Researcher: The target is bacterial large ribosomal subunit protein uL22.

Target sequence: MTATAALRHLRMSPRKLRPLCNEVRGKKVGDAVSFLMACRRKAAVPLLKLVRSAVANADRKGGVDVDNLYIRELLCDQGVTMKRWLTRAKGSASPILKRSSHLKVVLDEFTQ

Starting minibinder: PSPVQEEMERAERLLKEVVAEAARQGKNPRLFAQLTRSEYIYLLLILLDAAEKGESLEEIARSGRAFVERSAARRQ

Predicted starting complex, target first:
């Protein structure tokens, strides 16, 4: 069986997310959570939320052997980039780019 | 402590409330103590998701009880 979840329009750069995606892709859910718990980066939080949502979806379908549930796919796509303006003295402003991301996870069961 | 560890600690505090609610409902809470580590982590994730969706403690406890009952049946 497969279960999916997505986080769209996440206000975080793909550059911060993709290294963590690469580390957890292919892991069992338990191992992925353990890695994320040890990770001090803030990007680990949305990944936990994504995995948590997919686990809830898998549970709703029923019959899941949790020891065999793993992250088959974990995709991080670039979303829209917005400009913010840094206020400077004398009323001037400088642009700052605020990037966003879309995440998708696919959980699957190992065959044994 | 990492940010994810803080989230999981929140989930553990929620689980204590879930176990107390199951006992208050007159159901057997011993099944919550019989989980493997993988089942425990899985349960915590389910509880966090339900809480974020605004489910009541009674609803969350029902889901958690159903999960532990399925887990116990699977081990037979």
């Amino acid at each position: 069986m497969t279960a999916t979840a997505a986080l769209r329009h996440l206000r975080m750069s793909p550059r911060k997310l993709r290294p963590l995606c690469n580390e957890v892709r292919g892991k069992k859910v338990g191992d992925a959570v353990s890695f994320l718990m040890a990770c001090r980066r803030k990007a680990a939080v949305p990944l936990l939320k994504l995995v948590r949502s997919a686990v809830a979806n898998a549970d709703r379908k029923g019959g899941v052997d949790v020891d065999n549930l793993y992250i088959r796919e974990l995709l991080c796509d670039q979303g829209v980039t917005m400009k913010r303006w840094l206020t400077r003295a004398k009323g001037s402003a400088s642009p700052i780019l605020k990037r966003s991301s879309h995440l998708k996870v696919v959980l699957d069961e190992f065959t044994q | 402590p990492s940010p994810v560890q803080e989230e999981m600690e929140r989930a553990e505090r929620l689980l204590k409330e879930v176990v107390a609610e199951a006992a208050r409902q007159g159901k057997n809470p011993r099944l919550f103590a019989q989980l493997t580590r993988s089942e425990y982590i899985y349960l915590l994730l389910i509880l966090l998701d339900a809480a974020e969706k605004g489910e009541s403690l009674e609803e969350i406890a029902r889901s958690g009880r159903a999960f532990v009952e399925r887990s116990a049946a699977r081990r037979q």

Modeller: The structures, and every verdict on whether binding rises, falls or holds, are computed rather than measured.

Researcher: The first candidate is E7D+S38K+L45I. Binder E7 rests against target L48, S38 hydrogen-bonds to target D67, and L45 lies on target V33, R52 and V55. What happens?

Modeller: It ranks far worse than the start. No reliable bound arrangement emerges, so there are no new contacts to read, and no single mutation can be blamed.

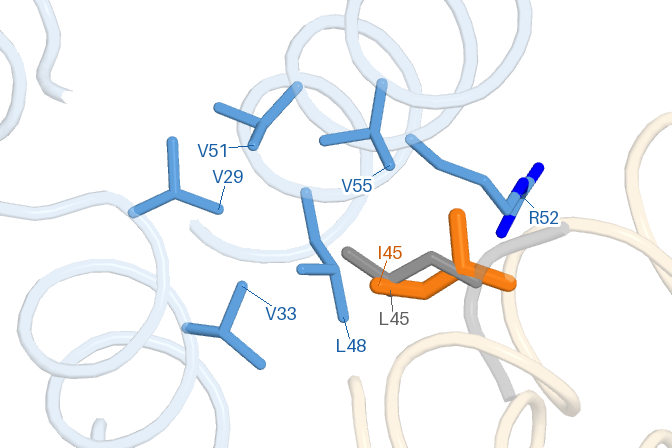
L45I beside target V29, V33, L48, V51, R52 and V55, with the old side chain gray, the new one orange and target residues blue. Dashes in these pictures mark polar contacts in a single prediction; the discussion ignores those that don't recur across predictions.

Researcher: What about P3V+I41L+L45M? In helix 1, P3 touches target R40 and V45; in helix 3, I41 and L45 share target V33.

Modeller: This is predicted to weaken binding greatly. V3 keeps only target V45, L41 shifts to target M37, and M45 retains leucine's partners. Binder S2, V4 and E7 lose contacts with target M37, L36 and L48 respectively, suggesting that helix 1 sits less well.

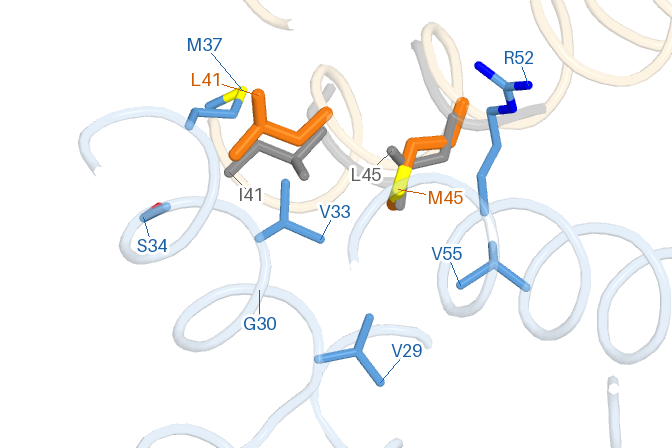
L45M and I41L near target V33, M37, R52 and V55.

Researcher: And E6R+S38T+R65Q? Only S38 has a steady partner, target D67.

Modeller: It ranks better and becomes the current lead. T38 leans on target V66 instead of bonding to D67, while binder P3 leaves target V45. Threonine's extra methyl may suit the valine, though the other mutations could contribute.

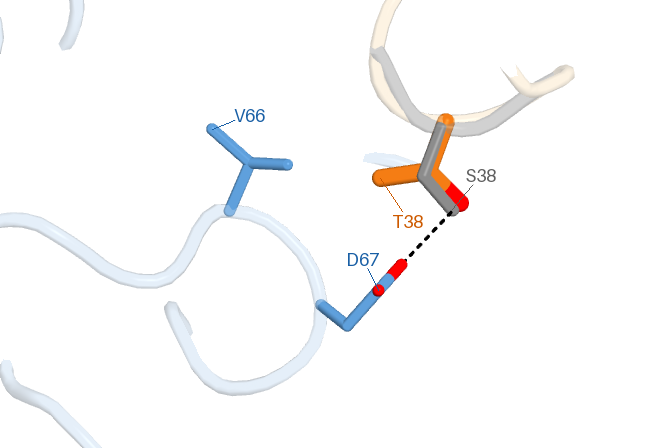
S38T beside target V66 and D67.

Researcher: Next is V4T+R70K+R74N. V4 nestles among target L36, M37, A44, V45 and L48. In helix 4, R70 pairs with target D59, and R74 bonds to target V64's backbone.

Modeller: Expected affinity is sharply reduced. K70 and N74 keep those partners, and T4 bonds to the backbone of target L36 and M37, but binder P3 and E7 lose target R40 and L48. A hydroxyl in that greasy patch may be part of the cost.

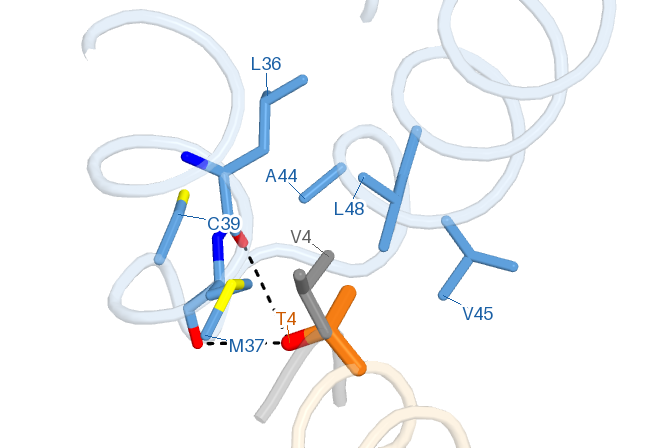
V4T among target L36, M37, A44, V45 and L48.

Researcher: L35V changes a loop residue with no lasting target contact. Does it matter?

Modeller: It is predicted to strengthen binding, and joins the current lead. V35 has no steady partner either, but binder Y42 gains target V64, and binder D49 forms a salt bridge with target R60. The loop may adjust how helix 3 sits.

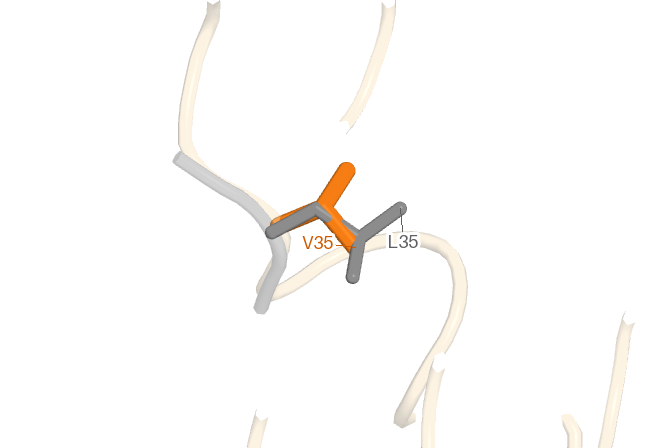
L35V, with no target residue close enough to draw.

Researcher: How about Q5N+I41V+L45M? Q5 grazes target M37, I41 meets target V33, and L45 covers target V33, L48, R52 and V55.

Modeller: That ranks far worse. N5 and V41 keep their partners, but M45 loses target L48. Despite new contacts elsewhere, binder V4 and E7 also lose target L36 and L48. Reshaping the hydrophobic center may disturb the neighboring helix.

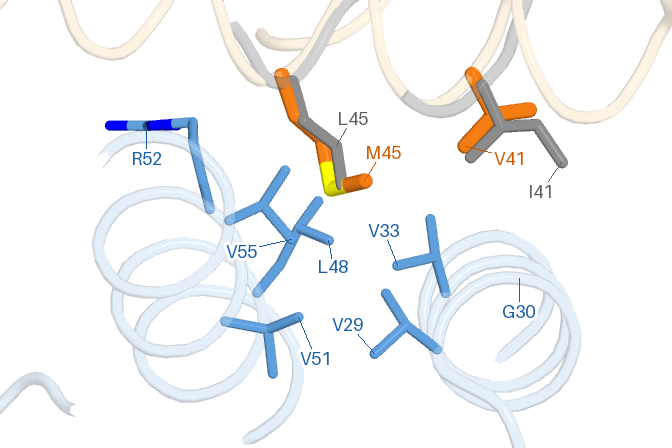
L45M and I41V near target V33, L48, R52 and V55.

Researcher: And I41K+I46T+R70E? I41 sits on target V33, while I46 touches target D59 and R70 pairs with its charge.

Modeller: Binding is predicted to diminish greatly, and the complex cannot be placed with confidence. Lysine on a nonpolar patch and glutamate facing an aspartate are both plausible liabilities, but neither is isolated.

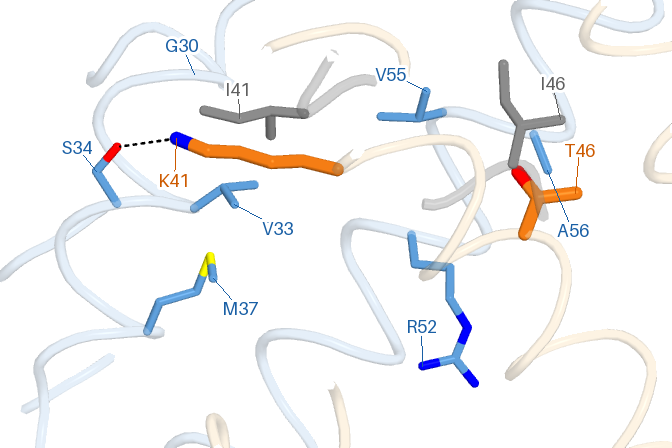
I41K and I46T near target V33, M37, V55 and A56.

Researcher: E39Y replaces a helix 3 glutamate that lies against target V66. How does it fare?

Modeller: It ranks worse. Y39 hydrogen-bonds to target D65 and spreads over D65 to D67, but binder T38, Y42 and L45 lose target V66, V64 and V55 respectively. The ring seems to gain polar partners at the expense of hydrophobic packing.

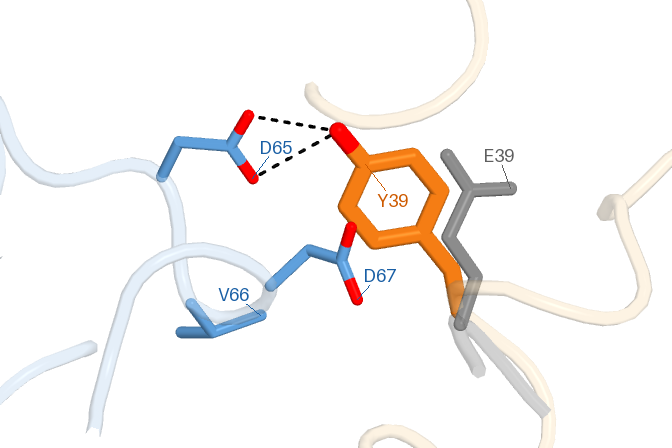
E39Y beside target D65, V66 and D67.

Researcher: What of Q5E, where the glutamine just brushes target M37?

Modeller: Predicted binding is essentially unchanged, so the current lead stays. E5 settles against target M37, and binder R10 no longer sits near the like charge of target R52. Apparently neither matters much.

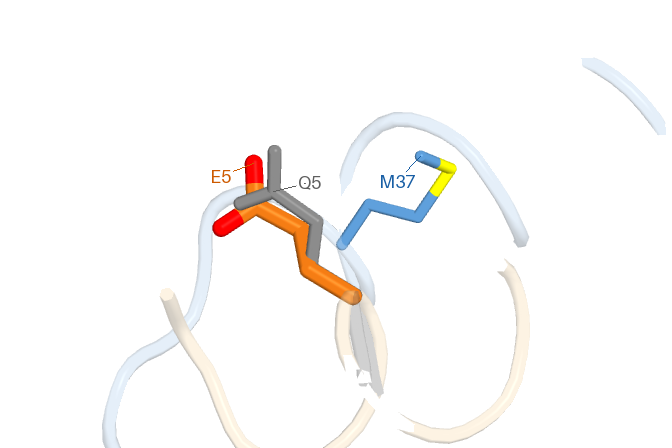
Q5E beside target M37.

Researcher: And A50G, at a helix 3 position without a steady target partner?

Modeller: It ranks about the same and is not kept. G50 also stays off the target. Binder D49 gains contact with target R52 while binder E7 loses its salt bridge there, possibly an even trade.

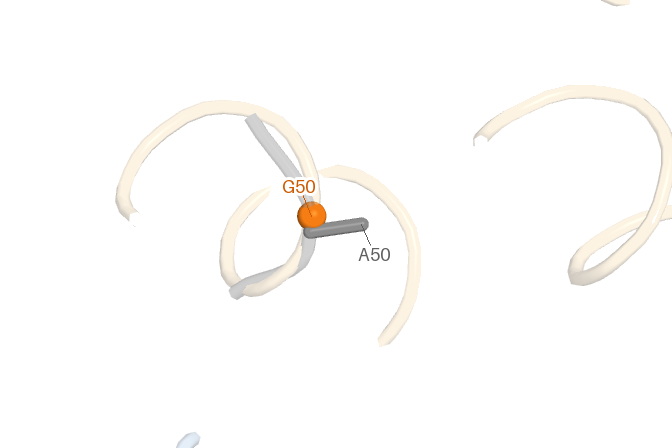
A50G, with no target residue near enough to show.

Researcher: S2D comes just before helix 1, where serine hydrogen-bonds to the backbone of target M37. What follows?

Modeller: This mutation alone is expected to reduce affinity sharply. D2 only skims target M37 and R40. Binder P3 swaps target R40 for V45, and binder V4 and E7 lose target L36 and L48. Serine's hydroxyl can donate a hydrogen bond, which charged aspartate cannot, so that bond probably helps seat the helix.

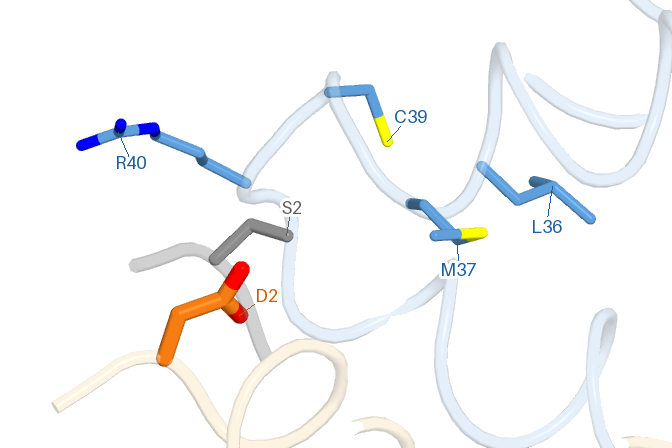
S2D near target L36, M37, C39 and R40.

Researcher: Consider Q5E+A20E+Y42V. Q5 grazes target M37, and A20 has no steady partner. Y42 touches target V29, V55, V64, V66 and L69, and bonds to V66's backbone.

Modeller: The ranking holds roughly level, and the current lead stays. V42 keeps only target V55 and V66, E5 rests on target M37, and binder T38 gains a hydrogen bond to target D67. That bond might offset the missing ring, but the contacts do not fully explain the tolerance.

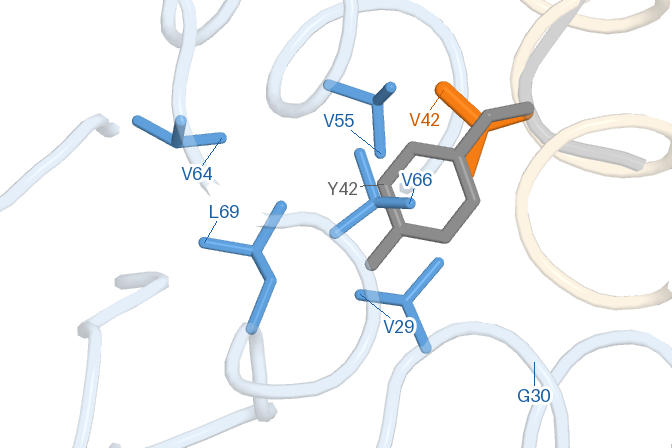
Y42V among target V29, V55, V64, V66 and L69.

Researcher: What does R74I do? The arginine bonds to target V64's backbone and lies along target D65.

Modeller: Expected affinity hardly moves, and the mutation is not adopted. I74 makes only glancing contact with target V64, so the arginine's interactions appear dispensable.

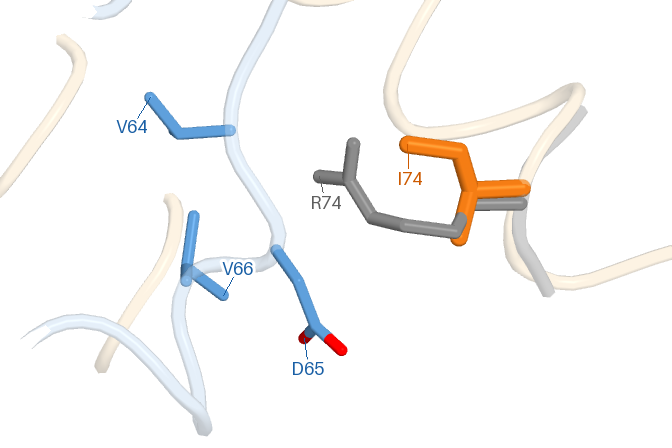
R74I near target V64, D65 and V66.

Researcher: How does P3M fare, at the start of helix 1, where proline touches target R40?

Modeller: It ranks about the same and is not kept. M3 moves onto target K42 and V45, where its long nonpolar side chain may make up for leaving R40.

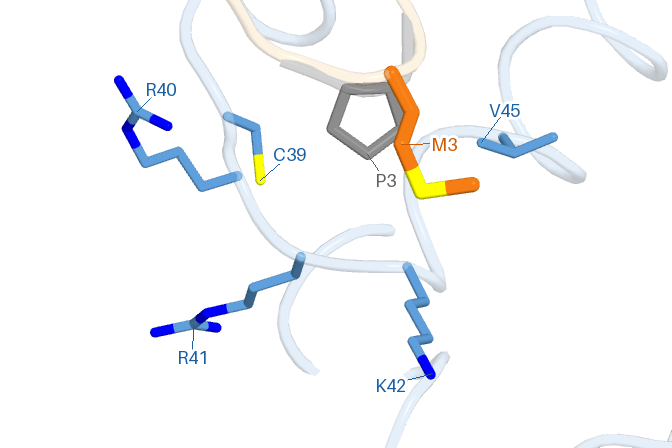
P3M near target R40, K42 and V45.

Researcher: And V4F+E39R+R74P? V4 occupies the patch around target L36 and A44, E39 touches target V66, and R74 meets target V64 and D65.

Modeller: Together they are predicted to weaken binding severely. F4 keeps valine's partners, R39 forms salt bridges with target D65 and D67, and P74 has no steady contact. Binder P3 and E7 lose target R40 and L48. Phenylalanine may wedge helix 1 outward, and proline may distort helix 4.

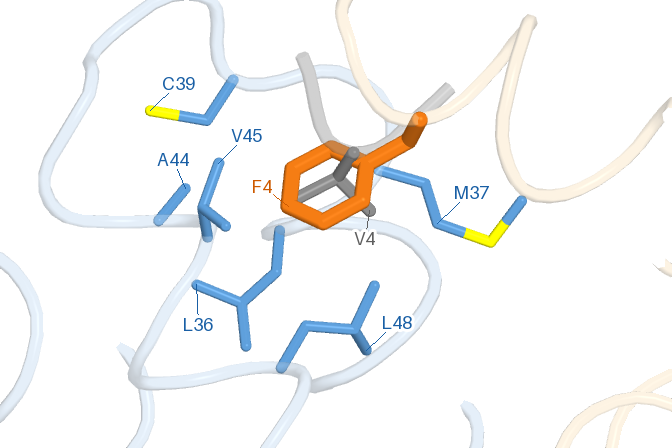
V4F among target L36, M37, A44, V45 and L48.

Researcher: What about R37E+L45M+D49G? R37 brushes target S34, L45 covers target V33, L48, R52 and V55, and D49 touches target A56 and pairs with target R60.

Modeller: It ranks far worse than the current lead. E37 has no stable contact, M45 loses target L48 and V55, and G49 merely grazes target R52. Thinner packing, a lost salt bridge and a more flexible helix could all contribute.

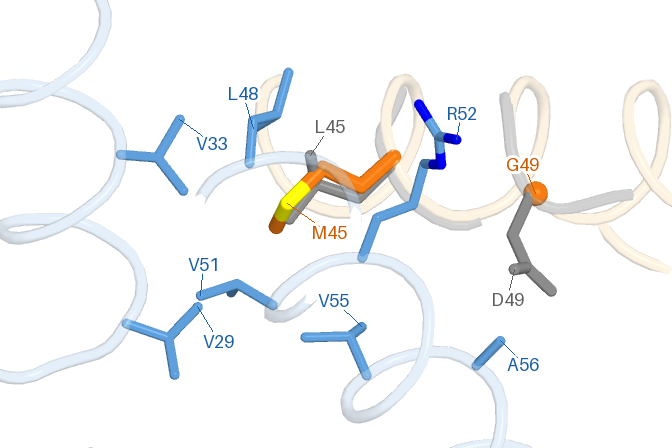
L45M and D49G near target V33, L48, R52, V55 and A56.

Researcher: Which design is best overall?

Modeller: The one carrying E6R+L35V+S38T+R65Q, which ranks far better than the start and has a confidently predicted interface.

Its sequence: PSPVQREMERAERLLKEVVAEAARQGKNPRLFAQVTRTEYIYLLLILLDAAEKGESLEEIARSGQAFVERSAARRQ

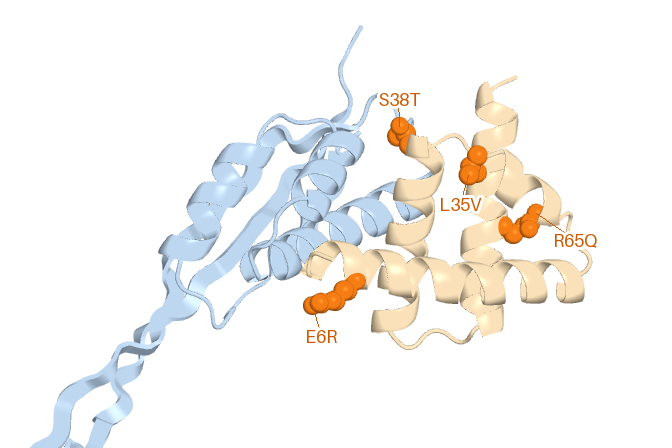
The whole final complex, with the target pale blue, the binder pale orange and the side chains of E6R, L35V, S38T and R65Q as orange spheres.

Researcher: What does this target want from a binder?

Modeller: The predictions favor a hydrogen-bond donor at binder position 2 for target M37's backbone, a compact nonpolar residue at 4, and E7 lying against target L48. On helix 3 they favor keeping I41 and L45 over target V33 and its neighbors, although positions 4, 7, 41 and 45 only change alongside other mutations. Around that center, the best design has valine at 35, threonine at 38, an acid at 49 facing target R60, and a base at 70 facing target D59.

Binder positions 3, 5, 50 and 74 tolerate the single mutations tried, and 42 accepts valine in combination. The predictions disfavor aspartate at 2 and tyrosine at 39 and, less certainly, polarity or bulk at 4, charge at 41, methionine or isoleucine at 45, and an acid at 70.